Student: The target is a bacterial SRPBCC family protein: MKISQSIKLAAPADTVWTYVRDFYNFEEWQPHIVSTEKGEKDGERVVKMARGNTVLDRIATLDDDQRILAYEMVPDQILPPGVPRLEGFLATFKVNAAGESSQVDYSIAVEIPDAMKEMAEKGIGGDIAGALKGLADKFGTA

The starting design is a 65-residue minibinder: GKPSPENQKEIDALKKEAERYLSPLRKKQFGHKDDNPGESFLELFHVYEKEVAPLEKRIEYLENQ

Here is the predicted structure of the unmutated complex.
């Protein structure tokens, strides 16, 4: 399944992109993230979430020309007890120019069983909405 | 093909048991505003994998007999 939301910001795309592309600063603006630290390999990140889970993810795409940051779970990582392995996880930020304003698109693709889809839309959709609100709090909505 | 009457009876019972686990998970998700920030989609999904997924595998098996 893919869950997507967008927000219009009262700042130019390059200003917003310089902030969003910092893969090691998400805790400043995303409320579900407590900390981010560099992992052992380039592009890897150790993420501590508000729920206490610690996971390892990595940059899949960093395209400064198109202003795309996509990231995925590191495969074969050891997960904490009670943390499921989310298959097909791919999160994507895209920052689009709109004159002196911008639009940020945030999407999460992940394989979810039918029985859990409604709960995933609410839970993951809430995390997406919280992240976009963090940008709105910083840059203002357009 | 349709399952046999005996298999359909077991399928219906397994679906009912699966719903016994899923219904509370939906209620927990709506409790976010009542100071339960520790309940996440990941915790709900973990309960699904442990308690519901085996029942769904059994249902699928019976449906393909």
């Amino acid at each position: 399944m893919k869950i997507s939301q967008s927000i219009k910001l009262a700042a130019p795309a390059d200003t917003v992109w310089t902030y969003v592309r910092d893969f090691y600063n998400f805790e400043e603006w995303q409320p579900h993230i407590v900390s981010t630290e560099k992992g052992e390999k380039d592009g890897e990140r150790v993420v501590k979430m508000a729920r206490g889970n610690t996971v390892l993810d990595r940059i899949a795409t960093l395209d400064d020309d198109q202003r795309i940051l996509a990231y995925e779970m590191v495969p074969d990582q050891i997960l904490p007890p009670g943390v499921p392995r989310l298959e097909g996880f791919l999160a994507t930020f895209k920052v689009n120019a709109a004159g002196e304003s911008s639009q940020v698109d945030y999407s999460i693709a992940v394989e979810i069983p039918d029985a859990m889809k409604e709960m995933a839309e609410k839970g993951i959709g809430g995390d997406i909405a919280g992240a976009l609100k963090g940008l709105a709090d910083k840059f203002g909505t357009a | 093909g349709k399952p046999s009457p005996e298999n359909q009876k077991e399928i219906d019972a397994l679906k009912k048991e699966a719903e016994r686990y899923l219904s509370p998970l939906r209620k927990k998700q709506f409790g976010h505003k009542d100071d339960n920030p520790g309940e996440s989609f990941l915790e709900l999904f973990h309960v699904y994998e442990k308690e519901v997924a085996p029942l769904e595998k059994r249902i699928e098996y019976l449906e393909n007999q």

How does it sit?

Tutor: The structures and binding effects here all come from computation, not experiment. The binder's second helix makes most of the contacts. Its F41 lies against target I112, M119, A120 and I124, while its L42, F45 and Y48 together cover target P84, L86, P113 and M116. Binder E43 forms a salt bridge with target R51. The first helix and connecting loop reach target A115, M119 and K122.

Student: With that as the template, what does Y21I+N36S do?

Tutor: Binder Y21 has no lasting target contact, and N36, in the loop, grazes target R51. The predicted effect is positive, so both mutations enter the template. Neither new residue steadily touches the target, leaving the gain unexplained.

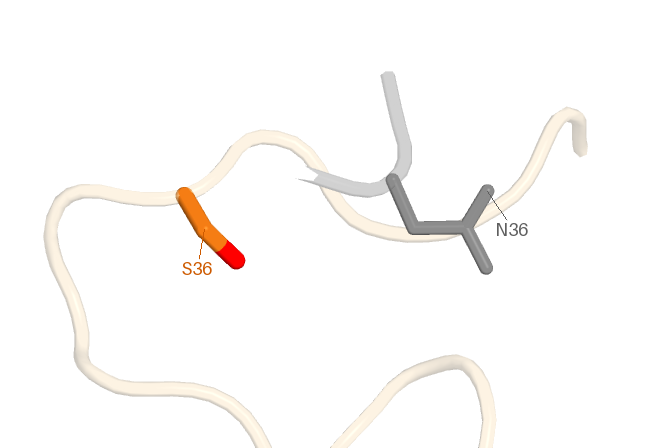
N36S, with the old binder overlaid on the new pose: old side chains are gray, new ones orange and target residues blue, though none is near enough to appear here. These views use one predicted model apiece and draw its polar contacts as dashes; the text follows the consensus of the predictions, so the two can differ.

Student: What about F30W+E49D?

Tutor: Binder F30 rests on target E118, M119 and K122, and binder E49 on target P84. The pair is computed to be unfavorable, with no reliable placement on the target. Either the larger ring or the shorter acid could be responsible.

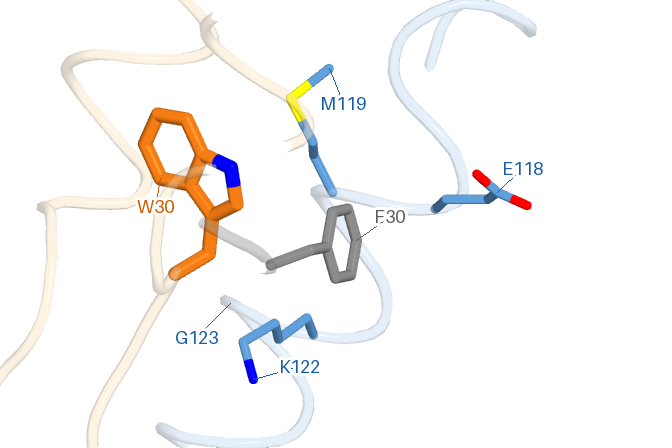
F30W overlaid on the earlier pose, beside target E118, M119, K122 and G123.

Student: And F41I?

Tutor: Binder F41 fills a hydrophobic patch of target I112, M116, M119, A120 and I124. The predicted effect is negative, and the pose becomes uncertain. A shorter, branched side chain probably cannot cover the patch as the flat ring does.

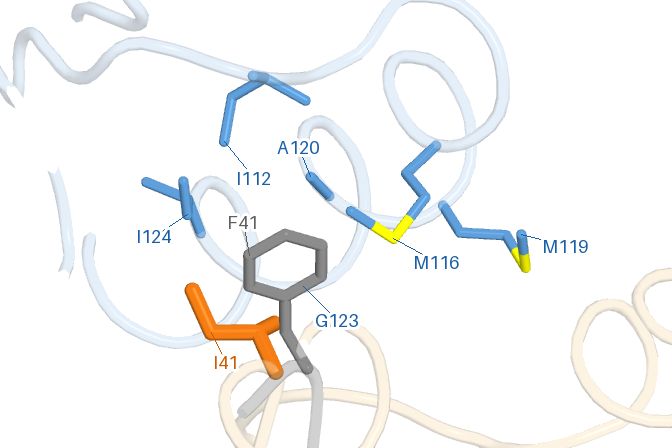
F41I among target I112, M116, M119, A120 and I124.

Student: How does H46A fare?

Tutor: H46, on the binder's second helix, touches target G82. This mutation is computed to be strongly favorable and joins the template. A46 meets target P84. Binder D35 gains a salt bridge to target R51 and binder F30 reaches target G123, while binder R26 and Q29 release target M119. Removing bulk may let the binder settle better, and alanine also suits a helix.

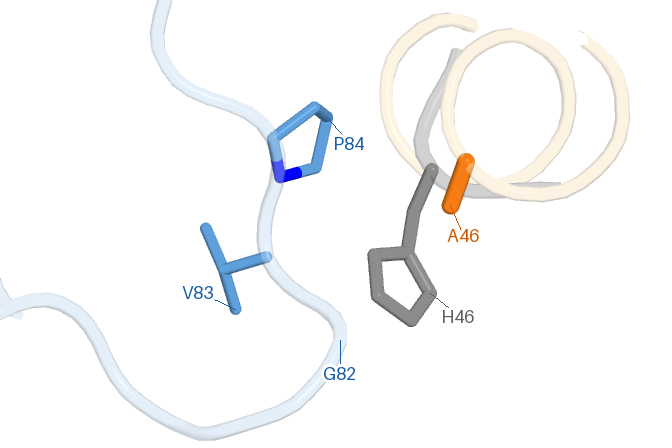
H46A beside target G82, V83 and P84.

Student: What happens with Y48I?

Tutor: Binder Y48 lies over target P113 and M116. The predicted effect is strongly negative, and no dependable pose emerges. Aromatic rings pair well with proline and methionine, and isoleucine likely lacks the necessary reach and flat face.

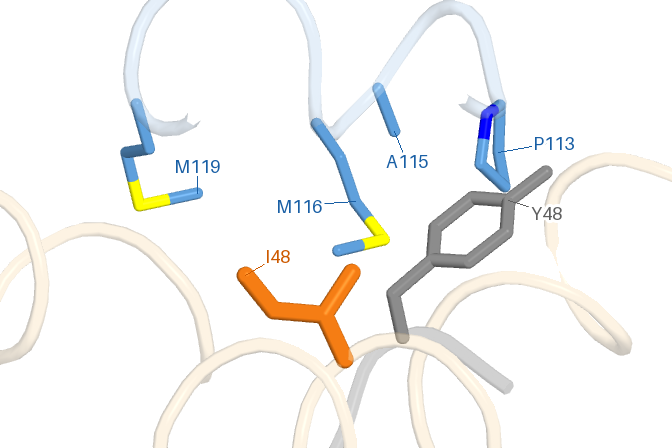
Y48I with target P113, A115, M116 and M119.

Student: And A46F?

Tutor: Binder A46 sits against target P84. The candidate is computed to be unfavorable. F46 touches target G82, as histidine does, and the binder shifts, losing contacts including that of its L22 with target A115. Both rings trail alanine, suggesting that space here is tight.

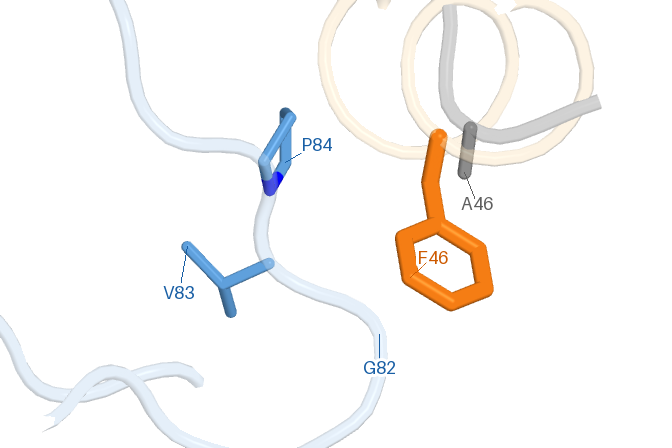
A46F next to target G82, V83 and P84.

Student: What does P37Y+F41Y give?

Tutor: Binder P37 nestles against target G123 and G126, and F41 occupies its hydrophobic patch. The predicted effect is negative by a wide margin, without a trustworthy pose. Tyrosine might crowd the glycines at one site or bury a hydroxyl at the other; the pair cannot separate these possibilities.

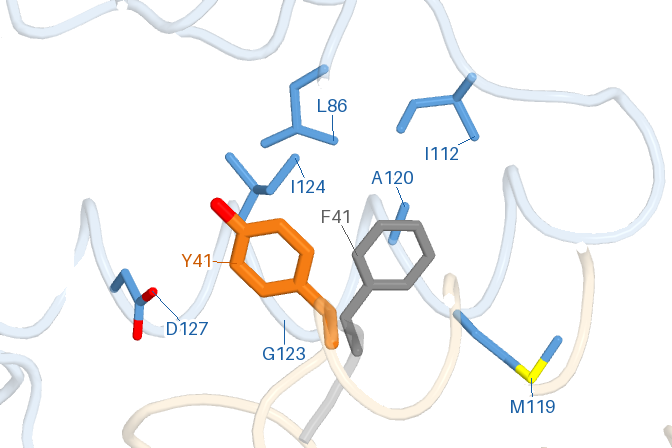
F41Y amid target L86, I112, M119, I124 and D127.

Student: How about E39W+F41S?

Tutor: Binder E39 touches target M49, A50 and R51, hydrogen bonding to the backbone of the latter two and to target N53. F41 holds its usual patch. This combination is computed to be highly unfavorable, and the binder cannot be placed reliably. It probably sacrifices polar and hydrophobic anchoring together.

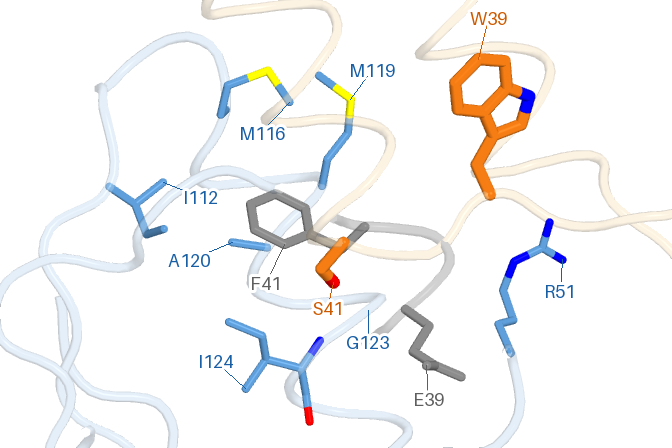
E39W+F41S superimposed on the earlier pose, with target R51, I112, M119 and I124.

Student: And H32G+K50Q?

Tutor: Neither the binder's loop residue H32 nor its helical K50 keeps a target contact. Even so, the predicted effect is strongly negative, with the pose unresolved. The contacts do not explain this, although glycine might loosen the loop.

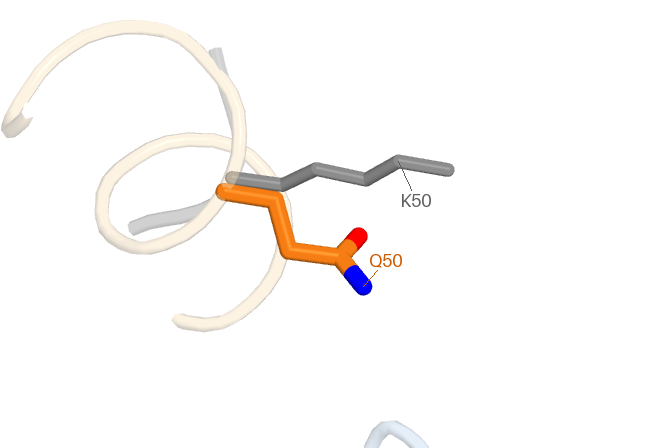
K50Q overlaid on the earlier pose, with no target residue near enough to draw.

Student: What comes of D35L+E39V?

Tutor: Binder D35 has its salt bridge to target R51, and E39 its hydrogen bonds nearby. Replacing both is computed to be unfavorable. Neither new residue holds on to the target, plausibly because hydrocarbon side chains cannot make those polar bonds. This candidate alone cannot apportion the loss.

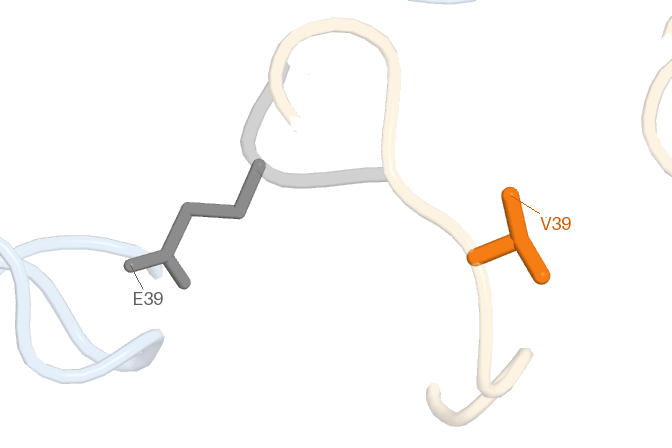
E39V with the old binder overlaid on the new pose and no target residue in drawing range.

Student: What about F41W+E49N?

Tutor: Binder F41 spans its patch, including target M116 and M119, while binder E49 only brushes target P84. The predicted effect is large and negative. The binder shifts, and W41 picks up target G123 but loses both methionines. N49 still brushes P84, so suspicion falls on the bulkier ring.

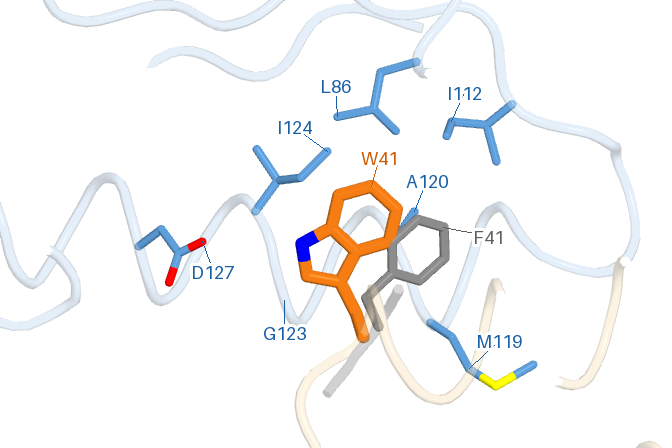
F41W surrounded by target L86, I112, M119, G123 and I124.

Student: And E39T?

Tutor: Binder E39 hydrogen bonds with target A50, R51 and N53. The mutation is computed to be unfavorable. T39 merely skims target R51. Threonine is polar but, like valine, seems too short to reach glutamate's partners.

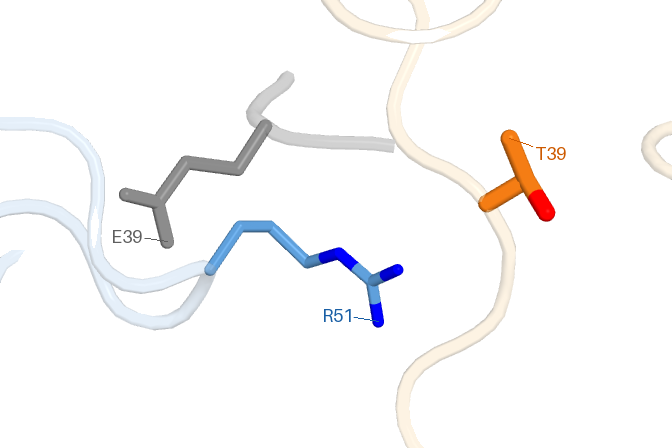
E39T near target R51, with the old binder superimposed on the new pose.

Student: What does F41W do alone?

Tutor: Binder F41 again starts against target I112, M116, M119, A120 and I124. A strongly negative effect is predicted, so this mutation is harmful even without E49N. W41 again trades both methionines for target G123, and binder F30 loses target M119 and G123. The double ring appears to fit poorly.

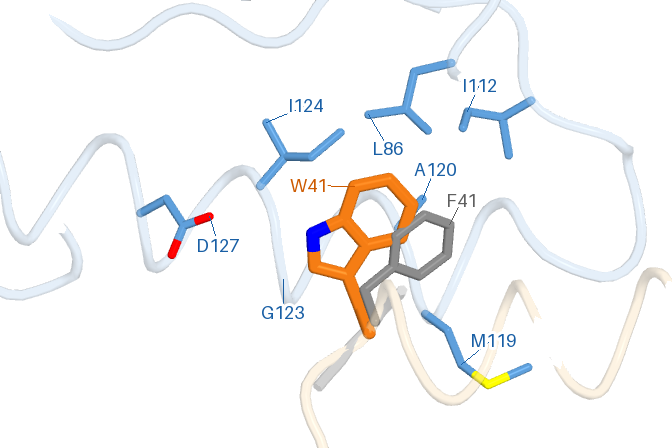
F41W alongside target I112, M119, A120, G123 and I124.

Student: How does D35W+L42M compare?

Tutor: Binder D35 pairs with target R51, and binder L42 contacts target P84 and L86. The predicted effect is about neutral, and the template stays. M42 keeps leucine's partners, while W35 leans on R51 without a salt bridge, suggesting that this bridge is dispensable.

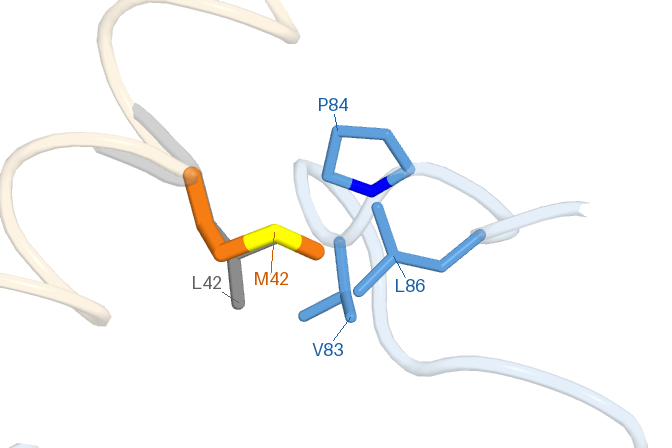
L42M beside target V83, P84 and L86.

Student: And S40V?

Tutor: In the template, binder S40 has no persistent target contact. The mutation is computed to be favorable and is carried forward. V40 rests against target R51, probably using the arginine's hydrocarbon stem. Binder S36 also reaches R51 as binder D35 gives up its salt bridge, and binder E39 adds hydrogen bonds to the backbone of target G52 and N53.

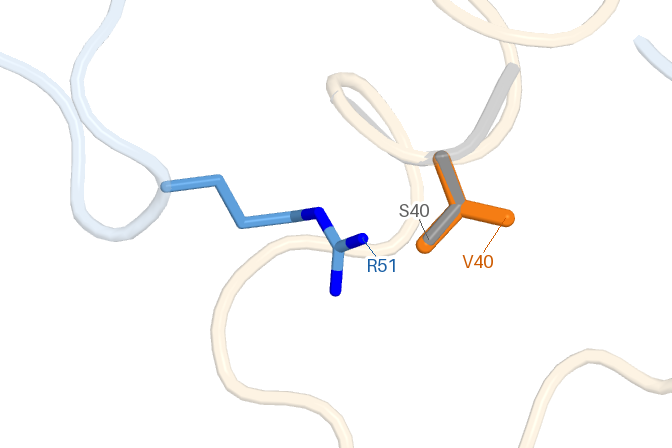
S40V next to target R51.

Student: What does F41I do in this template?

Tutor: Binder F41 still covers the same hydrophobic patch. Here the predicted effect is strongly negative. I41 touches target M119, A120 and G123 but misses I112, M116 and I124, and binder A46 and E49 leave target P84. Isoleucine apparently underfills the site.

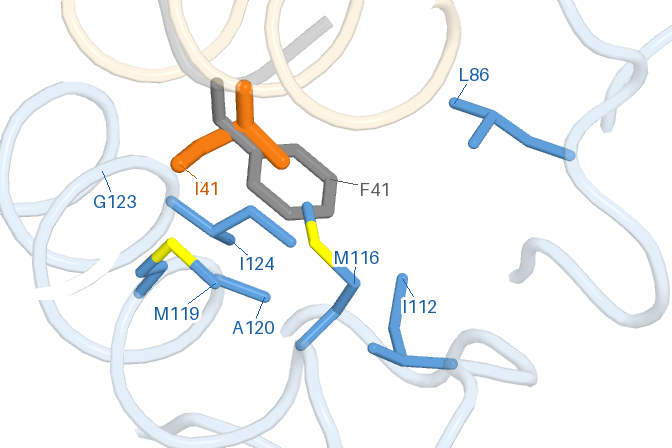
F41I with target L86, I112, M116, M119 and I124.

Student: And P37H+F41L?

Tutor: Binder P37 meets target G123 and G126, near the patch under F41. The pair is computed to be unfavorable. H37 keeps both glycines, and its backbone hydrogen bonds to target D127, but L41 loses target I112 and M116. The missing ring is the likelier cause, though neither mutation is isolated.

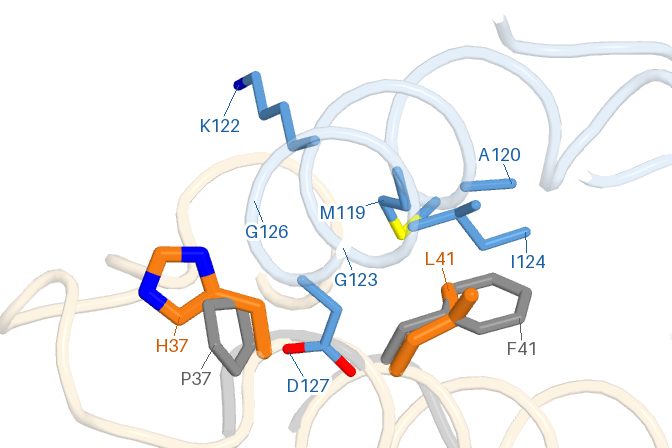
P37H+F41L beside target M119, A120, G123, I124, G126 and D127.

Student: Which candidate is best overall?

Tutor: The one carrying Y21I+N36S+S40V+H46A, computed to be far more favorable than the start, with a confidently modelled interface: GKPSPENQKEIDALKKEAERILSPLRKKQFGHKDDSPGEVFLELFAVYEKEVAPLEKRIEYLENQ

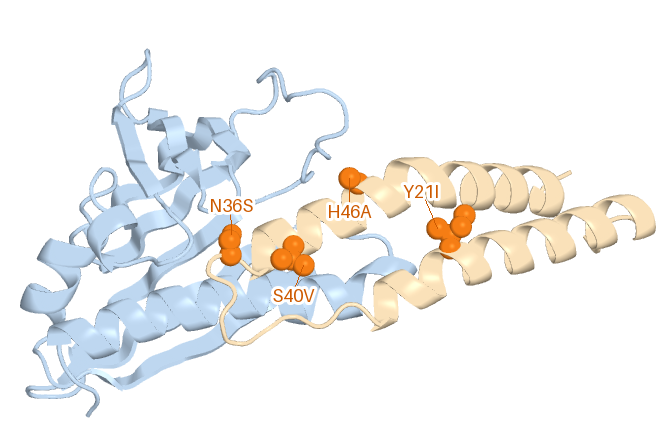
The whole final complex, with the target pale blue, the binder pale orange and side chains that differ from the start as orange spheres.

Student: So what does this target want from a binder?

Tutor: The predictions favor a helix with a closely fitted hydrophobic face. Its center is phenylalanine at binder position 41, against target I112, M116, M119, A120 and I124. Tyrosine at 48 covers target P113 and M116, supported by binder F45, which no candidate varies. Position 42 appears to accept leucine or methionine, while 46 does best with a small alanine beside target P84.

Around target R51, they favor valine at binder position 40 for packing and glutamate at 39 for hydrogen bonds to the target's backbone. They argue against rings at 46, short branched residues at 39 or 48, and either smaller or larger replacements for F41.